# Reshaping a minibinder against a bacterial pyrophosphokinase

The binder covers a two-part surface of 2-amino-4-hydroxy-6-hydroxymethyldihydropteridine pyrophosphokinase from a Rikenellaceae bacterium. One part is the enzyme's N-terminal stretch, which carries two tryptophans and an exposed strand. The other is a helical patch mixing hydrophobic and charged side chains.

Target sequence: MWTWTIRSKDMPQRMLYLSIGSNLGDKKDNILRAVSLLDEAMGARHIRLSSFMSSRSWGFDGEDFLNVALSYKTDLPAADILKICKEIEQRIGRQDEGIKLDAAGKRIYRNRIIDIDIVLLGSEKINTPDLVIPHRDMKERDFVLIPLREIYDGDLNEID

Starting binder, 78 residues: EIRFRPRTSPHGLLPLEAETPEFSVAFYRTLLPEYAYKAVARDRRGEFLATGFLPKDAEGEPEEMVRSFIEIVRALLA

Co-folded model of the target and the binder:
């Protein structure tokens, strides 16, 4: 009748940590809608959600960001998680006006309704053009690190 | 023995839940391009038991799909 692809409890699950940010519109509502959509897409309620953190944007004229971290337990491959994150960004109205560079060749930042980044997935290490885990900036950017410290079970200094 | 509940889903991804004496099943439309549906079984304490995926070309009624998944989960628990 139907051929199911099955993953049972005997297959390993591990902790997924995501970073979510918004700097356009109703930032808190955008983030909460993303969390609600993630819960449905992951098939489970998040395990932890951090406090909201406001941070200054990099652009001189940019709006402040609002950021959270959240966690799930999952057996999904990293590539599938990335697809889910990208689809949710599109549904909430991510606006990409293209990549623009300044005279020094650095990327010019644009406002984003929602941005969902994979920070950690168990002990996996991935370095492809599309995906870097652990996240490249997790230890360098307070808007990633501070919310993550609120929910991470362990010592972030032991990662890498 | 199997009780089905349609569920109001804020995002339209969770059209159906089922309960058995042993476990519950949540049945989803998936955001993954390879699959049409996903089902997740949890025991009565909420602990994960199994996930199943159906391919894009799967056809049929959601309740029948969930019944077939329940049979698989029961076999795994036996």
């Amino acid at each position: 009748m139907w051929t199911w692809t099955i993953r049972s409890k005997d297959m390993p699950q591990r902790m997924l940590y995501l970073s979510i940010g918004s700097n356009l519109g109703d930032k808190k509502d955008n983030i909460l809608r993303a969390v609600s959509l993630l819960d449905e897409a992951m098939g489970a309620r998040h395990i932890r959600l951090s406090s909201f953190m406001s941070s200054r944007s990099w652009g001189f004229d940019g709006e402040d960001f609002l950021n959270v971290a959240l966690s799930y337990k999952t057996d999904l491959p990293a590539a599938d998680i990335l697809k889910i994150c990208k689809e949710i960004e599109q549904r909430i109205g991510r606006q990409d006006e293209g990549i623009k560079l300044d005279a020094a060749g650095k990327r010019i930042y644009r406002n984003r309704i929602i941005d969902i980044d994979i920070v950690l997935l168990g002990s996996e290490k991935i370095n492809t053009p599309d995906l870097v885990i652990p996240h490249r900036d997790m230890k360098e950017r307070d808007f990633v690190l501070i919310p993550l410290r609120e929910i991470y079970d362990g010592d972030l200094n032991e990662i890498d | 023995e199997i009780r089905f509940r349609p569920r109001t889903s804020p995002h339209g991804l969770l059209p159906l839940e089922a309960e058995t004496p042993e476990f519950s099943v949540a049945f989803y439309r998936t955001l993954l391009p390879e699959y049409a549906y996903k089902a997740v079984a949890r025991d009565r304490r909420g602990e994960f038991l199994a996930t199943g995926f159906l391919p894009k070309d799967a056809e049929g009624e959601p309740e029948e799909m969930v019944r077939s998944f329940i049979e698989i989960v029961r076999a795994l628990l036996a």

All structures and binding changes here come from computation, and none has been observed experimentally. Each mutant is built on the reference, the best design so far, and its substitutions are carried forward only if it is predicted to bind better. Substituted positions always belong to the binder.

## 1. L14K/L32S

Loop residue L14 grazes target E40, while L32 rests against target D80 and I84. Seemingly, this mutant's predicted affinity is far lower than the reference's. It cannot be placed reliably on the target. Serine may be too small and polar to cover I84, though the lysine could also contribute.

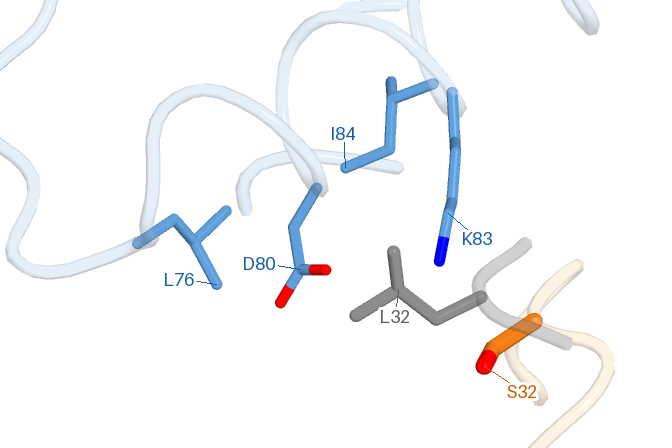
L32S near target D80, K83 and I84, with the mutant overlaid on the earlier pose (old side chain gray, new orange, target residues blue). These views use one predicted model apiece and draw its polar contacts as dashes; the text follows the consensus of the predictions, so the two can differ.

## 2. P10S/Y28R

Loop residue P10 skims target S36 and E40. Y28, in strand 3, lies against target G43 and hydrogen-bonds to its backbone. We'd expect this mutant to bind much more weakly than the reference. Its position is uncertain. Glycine leaves the target's backbone exposed, which may suit a flat ring better than a flexible arginine.

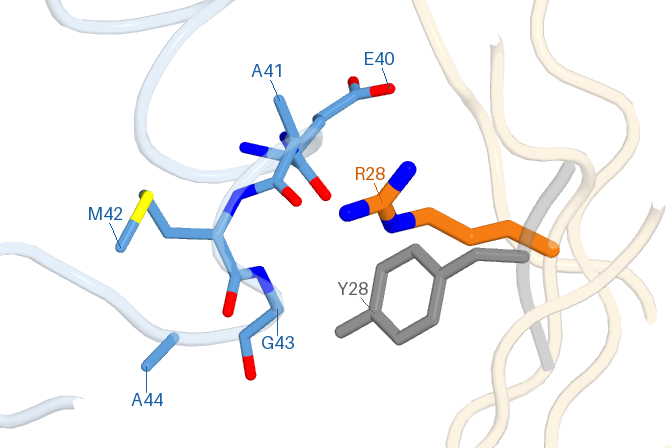
Y28R near target E40 and G43, overlaid on the earlier pose.

## 3. G12R/K38R/F53Y

Loop residue G12 lightly touches target E40, and K38 in strand 4 brushes target A41, M42 and G43. F53 in strand 5 pairs with the backbone of target T5 and leans on target R7. Predicted binding under these substitutions is improved, and this mutant becomes the reference.

R38 forms a salt bridge with target D75 and contacts target L76, while binder R42 also reaches D75. Y53 keeps the phenylalanine's contacts, and R12 finds no lasting partner. The new charge pairs may outweigh the hydrogen bonds lost by binder S9 and H11, but no substitution is tested alone.

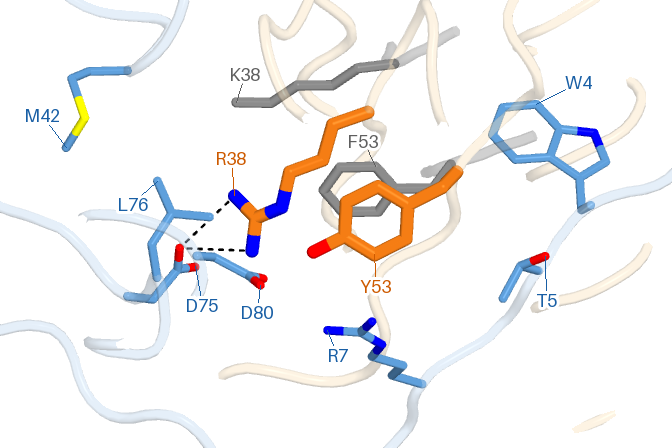
F53Y and K38R with target T5, R7, D75 and L76.

## 4. P15L/R42H/L77E

P15 in strand 2 grazes target G43, R42 in strand 4 touches target Q13 and pairs with D75, and helix residue L77 has no consistent contact. Together, the substitutions enhance predicted affinity, and all three enter the reference.

E77 forms a salt bridge with target K9, and binder R12 now forms one with target E40. L15 has no stable contact, and H42 only skims target G43 and A44. Both bridges to target D75 disappear, so they seem dispensable, perhaps offset by the new pairs.

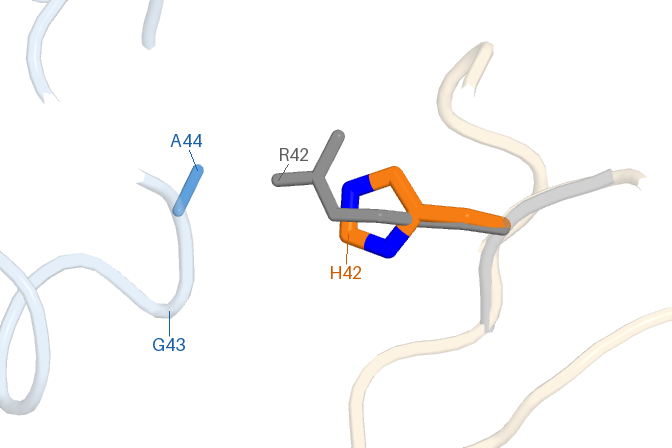
R42H beside target G43 and A44, with the old binder overlaid on the new pose.

## 5. F48S/F69L/L76Q

Loop residue F48 covers target S8, K9 and Q13. In the helix, F69 sits against target W4 and I6, and L76 brushes target I6 and S8. The mutant's affinity appears far lower than the reference's in the prediction.

S48 only skims target K9 and Q13, Q76 stays marginal, and both L69 and binder I72 lose target I6. Shrinking two aromatic side chains probably leaves the target's strand poorly covered.

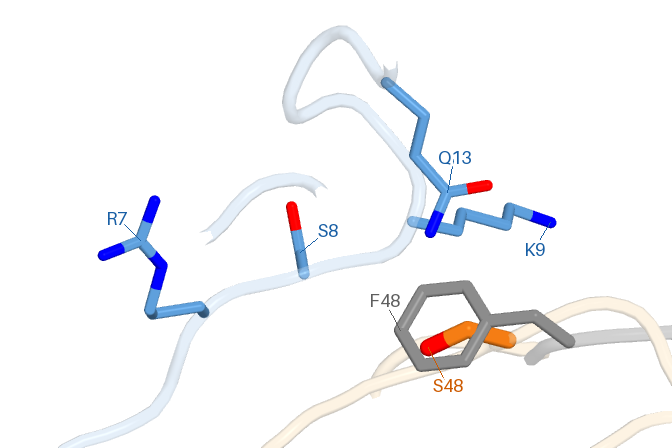
F48S with target S8, K9 and Q13.

## 6. L31R/L54F

Loop residue L31 nestles among target A41, I84, E87, I88 and R91, while L54 in strand 5 meets target W2 and W4. Here we'd expect much weaker binding than the reference's. No convincing complex emerges. Arginine would bring charge into a largely hydrophobic site beside target R91, and phenylalanine may crowd the tryptophans.

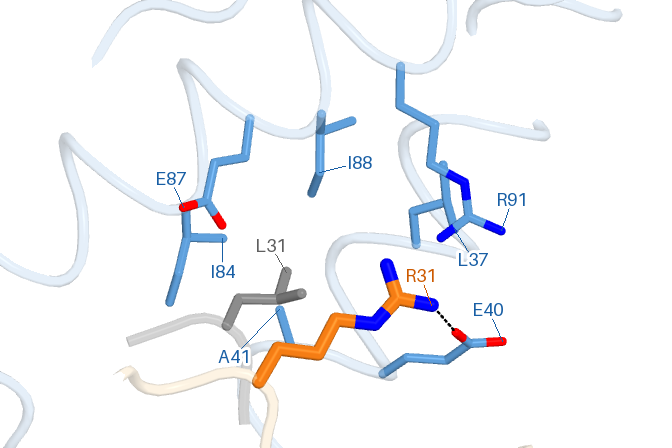
L31R among target A41, I84, E87, I88 and R91.

## 7. L13Y/E64I/F69L

Loop residue L13 contacts target E40 and A41, and its backbone hydrogen-bonds to E40. In the helix, E64 lies against target W2, and F69 against target W4 and I6. Modelled binding is severely impaired, with no dependable placement. Tyrosine may be too bulky here, and F69L, shared with mutant 5, is again a suspect.

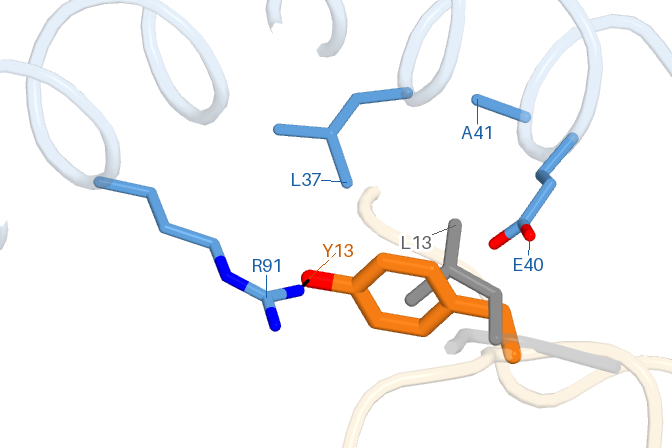
L13Y near target L37, E40 and A41.

## 8. Y53L/F69M/L76Q

Y53 pairs with the backbone of target T5, F69 covers target W4 and I6, and L76 sits at the fringe of target I6 and S8. These substitutions sharply reduce predicted affinity.

The new residues keep the same partners, although binder L31 loses target R91 and binder E59 loses its hydrogen bond to target W2. The contacts do not explain so large a drop. The aromatic rings may provide a fit that aliphatic side chains cannot match.

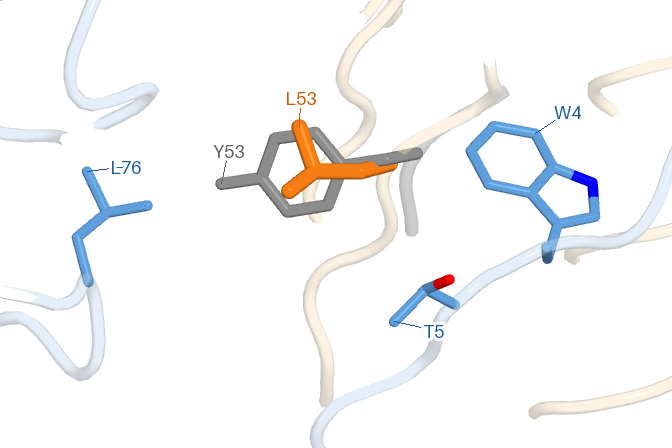
Y53L with target W4, T5 and L76.

## 9. H11D/R12G/E77L

Loop residue H11 grazes target L37, while R12 and E77 form salt bridges with target E40 and K9, respectively. By the prediction, this mutant's affinity is far below the reference's.

Both bridges vanish. D11 gains contact with target L37 and a backbone hydrogen bond to target R91, but puts a negative charge near E40. Trading attraction for repulsion plausibly explains the loss.

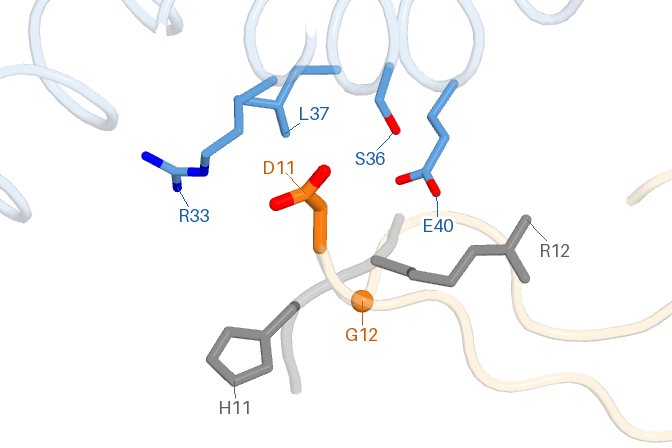
H11D and R12G near target L37 and E40.

## 10. R38M/T51S

R38 hydrogen-bonds to the backbone of target A41 and M42. T51, in strand 5, pairs with the backbone of target R7 and also lies against that residue. We'd expect stronger binding than the reference's, so both substitutions are carried forward.

M38 only brushes target residues E40 through G43, and S51 retains just the backbone pairing. The contacts offer no clear reason for the gain. Methionine may be less costly than arginine to shield from water.

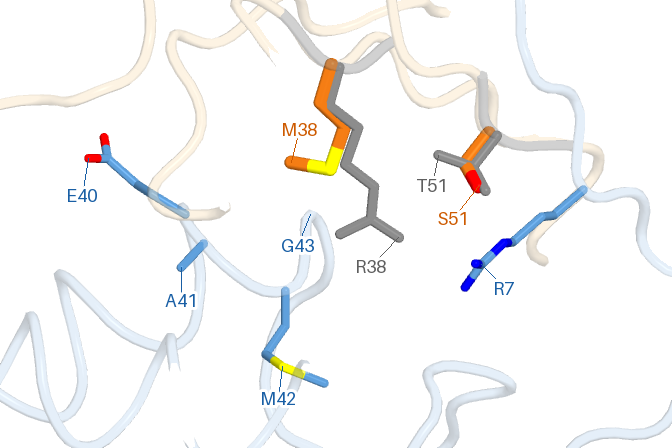
R38M and T51S with target R7 and E40 through G43.

## 11. P33W/L54N/P55L

Loop residue P33 rests on target K83. In strand 5, L54 contacts target W2 and W4, and P55 skims target T3. Predicted binding under these changes is greatly impaired.

W33 makes only glancing contact with K83, and L55 remains peripheral. N54 keeps target W4 and hydrogen-bonds to the backbone of T3, but loses W2. That bond probably cannot repay the lost hydrophobic cover, and replacing two prolines may loosen the binder.

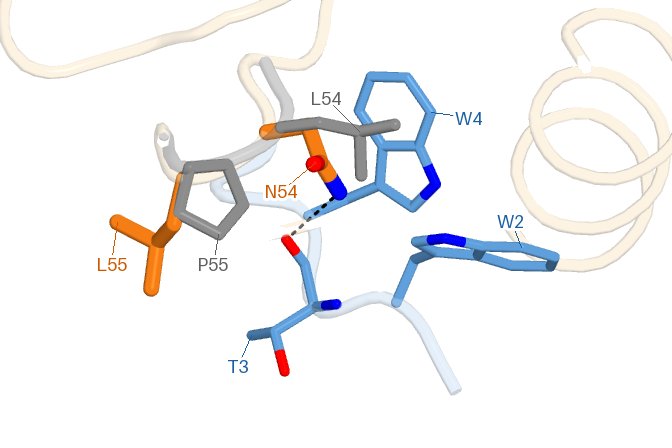
L54N and P55L beside target W2, T3 and W4.

## 12. F48T/S51E/G52Y

F48 covers target S8, K9 and Q13. In strand 5, S51 pairs with the backbone of target R7, and G52 lightly touches target W4, T5 and I6. The substitutions markedly reduce computed affinity, leaving the binding mode unresolved. A tyrosine in place of glycine may force the paired strands apart, while threonine removes the ring at position 48.

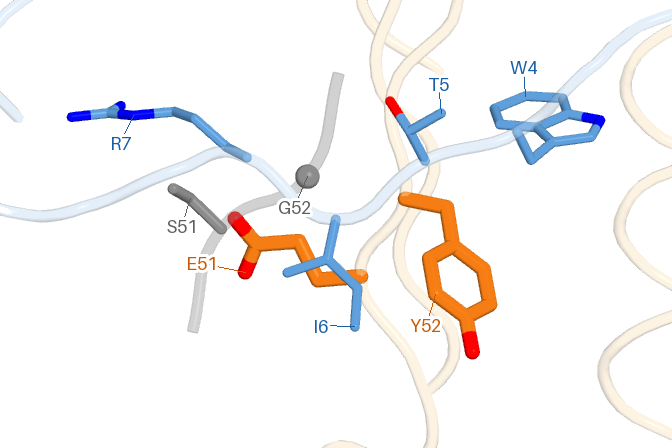
G52Y and S51E along target W4, T5, I6 and R7.

## 13. Y28S/L31V/H42Q

Y28 lies across target E40 and G43, L31 sits among target A41, I84, E87 and I88, and H42 grazes target G43. This mutant's modelled affinity seems far lower than the reference's. The model cannot settle on a complex. Serine and valine may both be too short to reach the helical patch effectively.

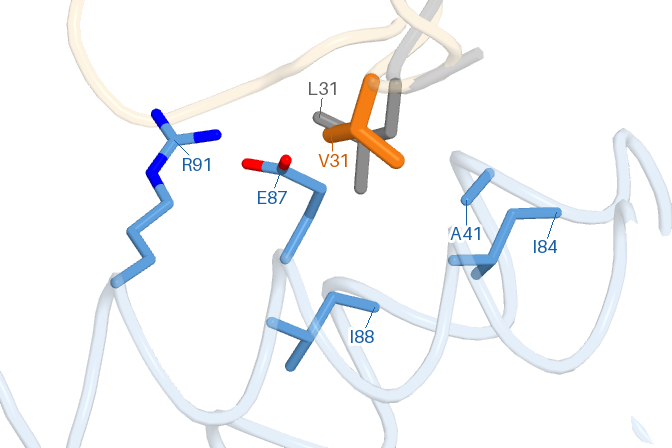
L31V facing target A41, I84, E87 and I88.

## 14. H11I/Y35T/A39W

Loop residues H11 and Y35 brush target L37 and T5, respectively, while A39 in strand 4 sits against target W4. We'd expect binding to fall well short of the reference's. No trustworthy arrangement is found. Since even alanine reaches W4, tryptophan may not fit, though the loop changes could also matter.

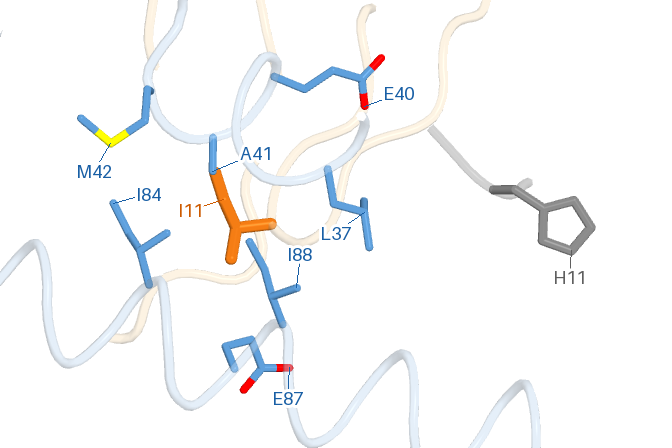
H11I near target L37 and E40, overlaid on the earlier pose.

## 15. L31F/G52A/I72L

L31 occupies the site around target I84 and I88, G52 skims target W4, T5 and I6, and helix residue I72 contacts target W4 and I6. Binding is predicted to be heavily impaired.

F31 adds target R91, A52 presses against W4 and I6, and L72 keeps its partners. However, binder F69 loses target I6, and the bridge from binder E77 to target K9 breaks. Extra bulk may displace neighbors in an already snug interface.

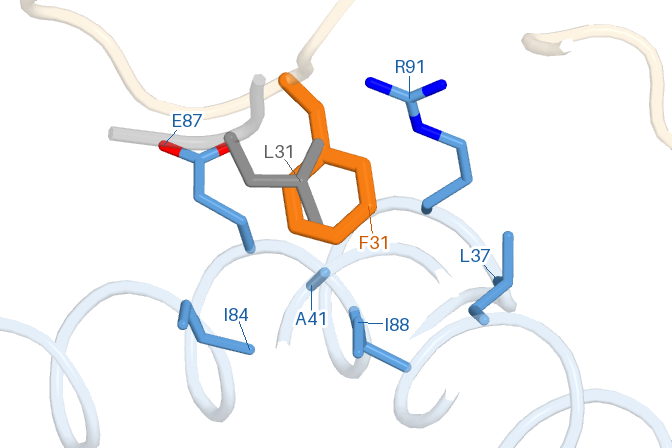
L31F among target A41, I84, I88 and R91.

## 16. G52I/E59L/F69R

G52 lies close to the target's strand, the backbone of loop residue E59 hydrogen-bonds to target W2, and F69 covers target W4 and I6. These substitutions greatly reduce expected affinity, and the complex's geometry is uncertain. Position 52 again appears short of room, and arginine would put a charge against hydrophobic side chains.

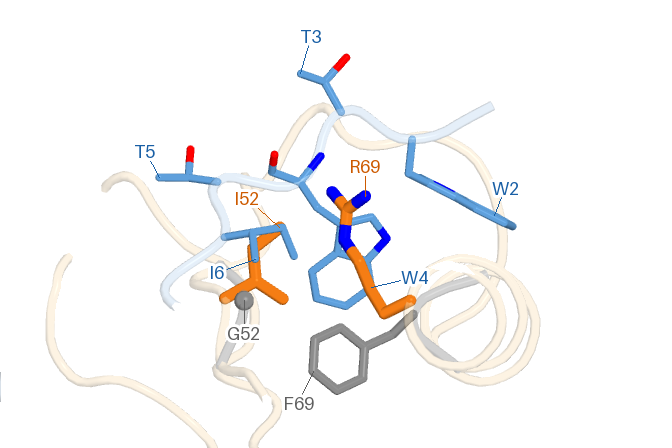
G52I and F69R near target W4, T5 and I6, overlaid on the earlier pose.

## 17. Y28M/L32V/E34D

Y28 contacts target E40 and G43, and L32 meets target D80 and I84. Loop residue E34 forms a salt bridge with target K83, despite lying near the like-charged D80. Compared with the reference's, this mutant's predicted affinity looks much lower.

M28 loses G43, V32 exchanges I84 for target L76, and D34 has no persistent partner. Leucine and glutamate probably supply reach that their shorter relatives lack.

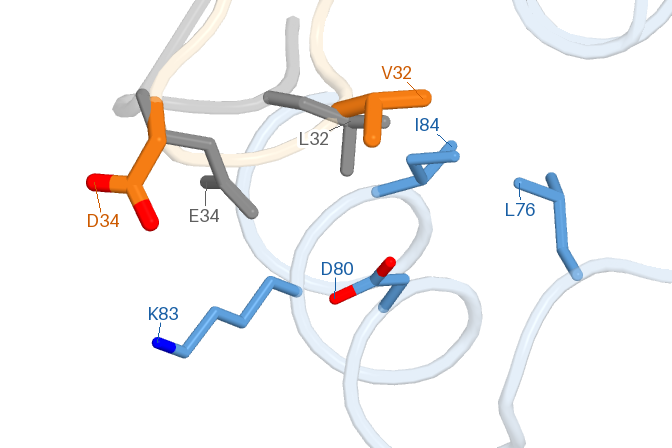
L32V and E34D with target L76, D80, K83 and I84.

## 18. L49I/M65K/E77L

L49 in strand 5 lies against target K9 and pairs with its backbone. In the helix, M65 contacts target W2, and E77 forms a salt bridge with target K9. We'd expect far weaker binding than the reference's.

K65 still meets W2, but I49 only grazes target S8, and L77 has no steady partner. Losing hold of K9 through both backbone and side chain is a likely cause.

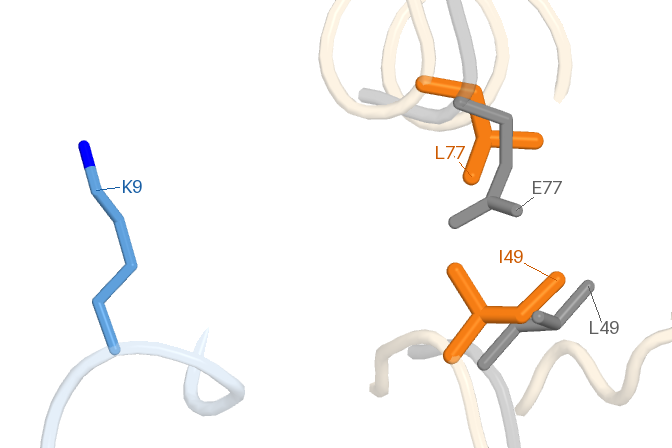
L49I and E77L around target K9.

## 19. L32V/Y53I/A58R

L32 rests against target D80 and I84, Y53 pairs with the backbone of target T5, and loop residue A58 brushes target W2. Computed binding is strongly impaired, and no reliable placement emerges. The shortened side chain at 32 and the missing ring at 53 echo mutants 17 and 8, although neither change is isolated.

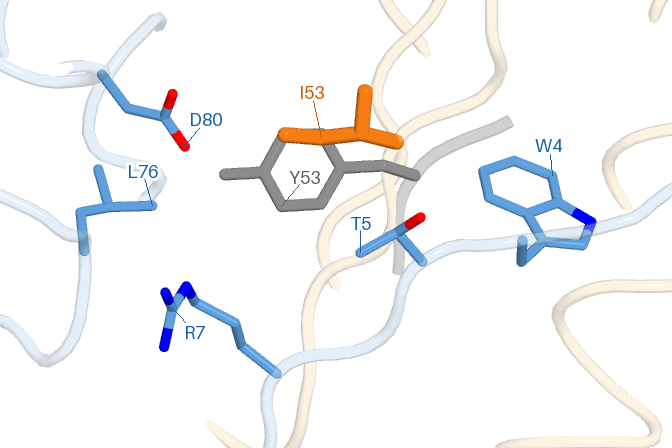
Y53I near target W4, T5 and R7.

## What the target wants from a binder

The best design is mutant 10, which differs from the start by G12R/P15L/K38M/R42H/T51S/F53Y/L77E. It is predicted to bind far better than the starting binder, with a confidently modelled interface.

Final sequence: EIRFRPRTSPHRLLLLEAETPEFSVAFYRTLLPEYAYMAVAHDRRGEFLASGYLPKDAEGEPEEMVRSFIEIVRALEA

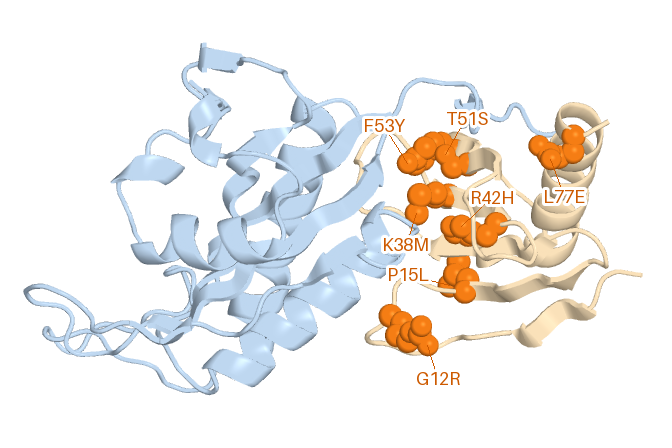
The final complex, with the target pale blue, the binder pale orange and side chains that differ from the start as orange spheres.

The predictions favor a binder strand whose residues 49, 51 and 53 pair with the backbone of target K9, R7 and T5. Around it, binder F27, A39, L54, M65, F69 and I72 give hydrophobic cover to target W2, W4 and I6. Aromatic rings appear preferable at binder positions 48, 53 and 69, with glycine at 52 and a small residue at 39.

On the helical patch, the predictions favor leucines at binder positions 13, 31 and 32, covering target A41, I84 and I88, and tyrosine at 28 over target G43. Glutamates at binder positions 34 and 77 suit target K83 and K9.

Changes to avoid appear to be extra bulk beside the paired strands, charge or shortened side chains at hydrophobic contacts, and an acidic residue at binder position 11 near target E40. Because every mutant combines substitutions, these preferences for individual positions remain inferences.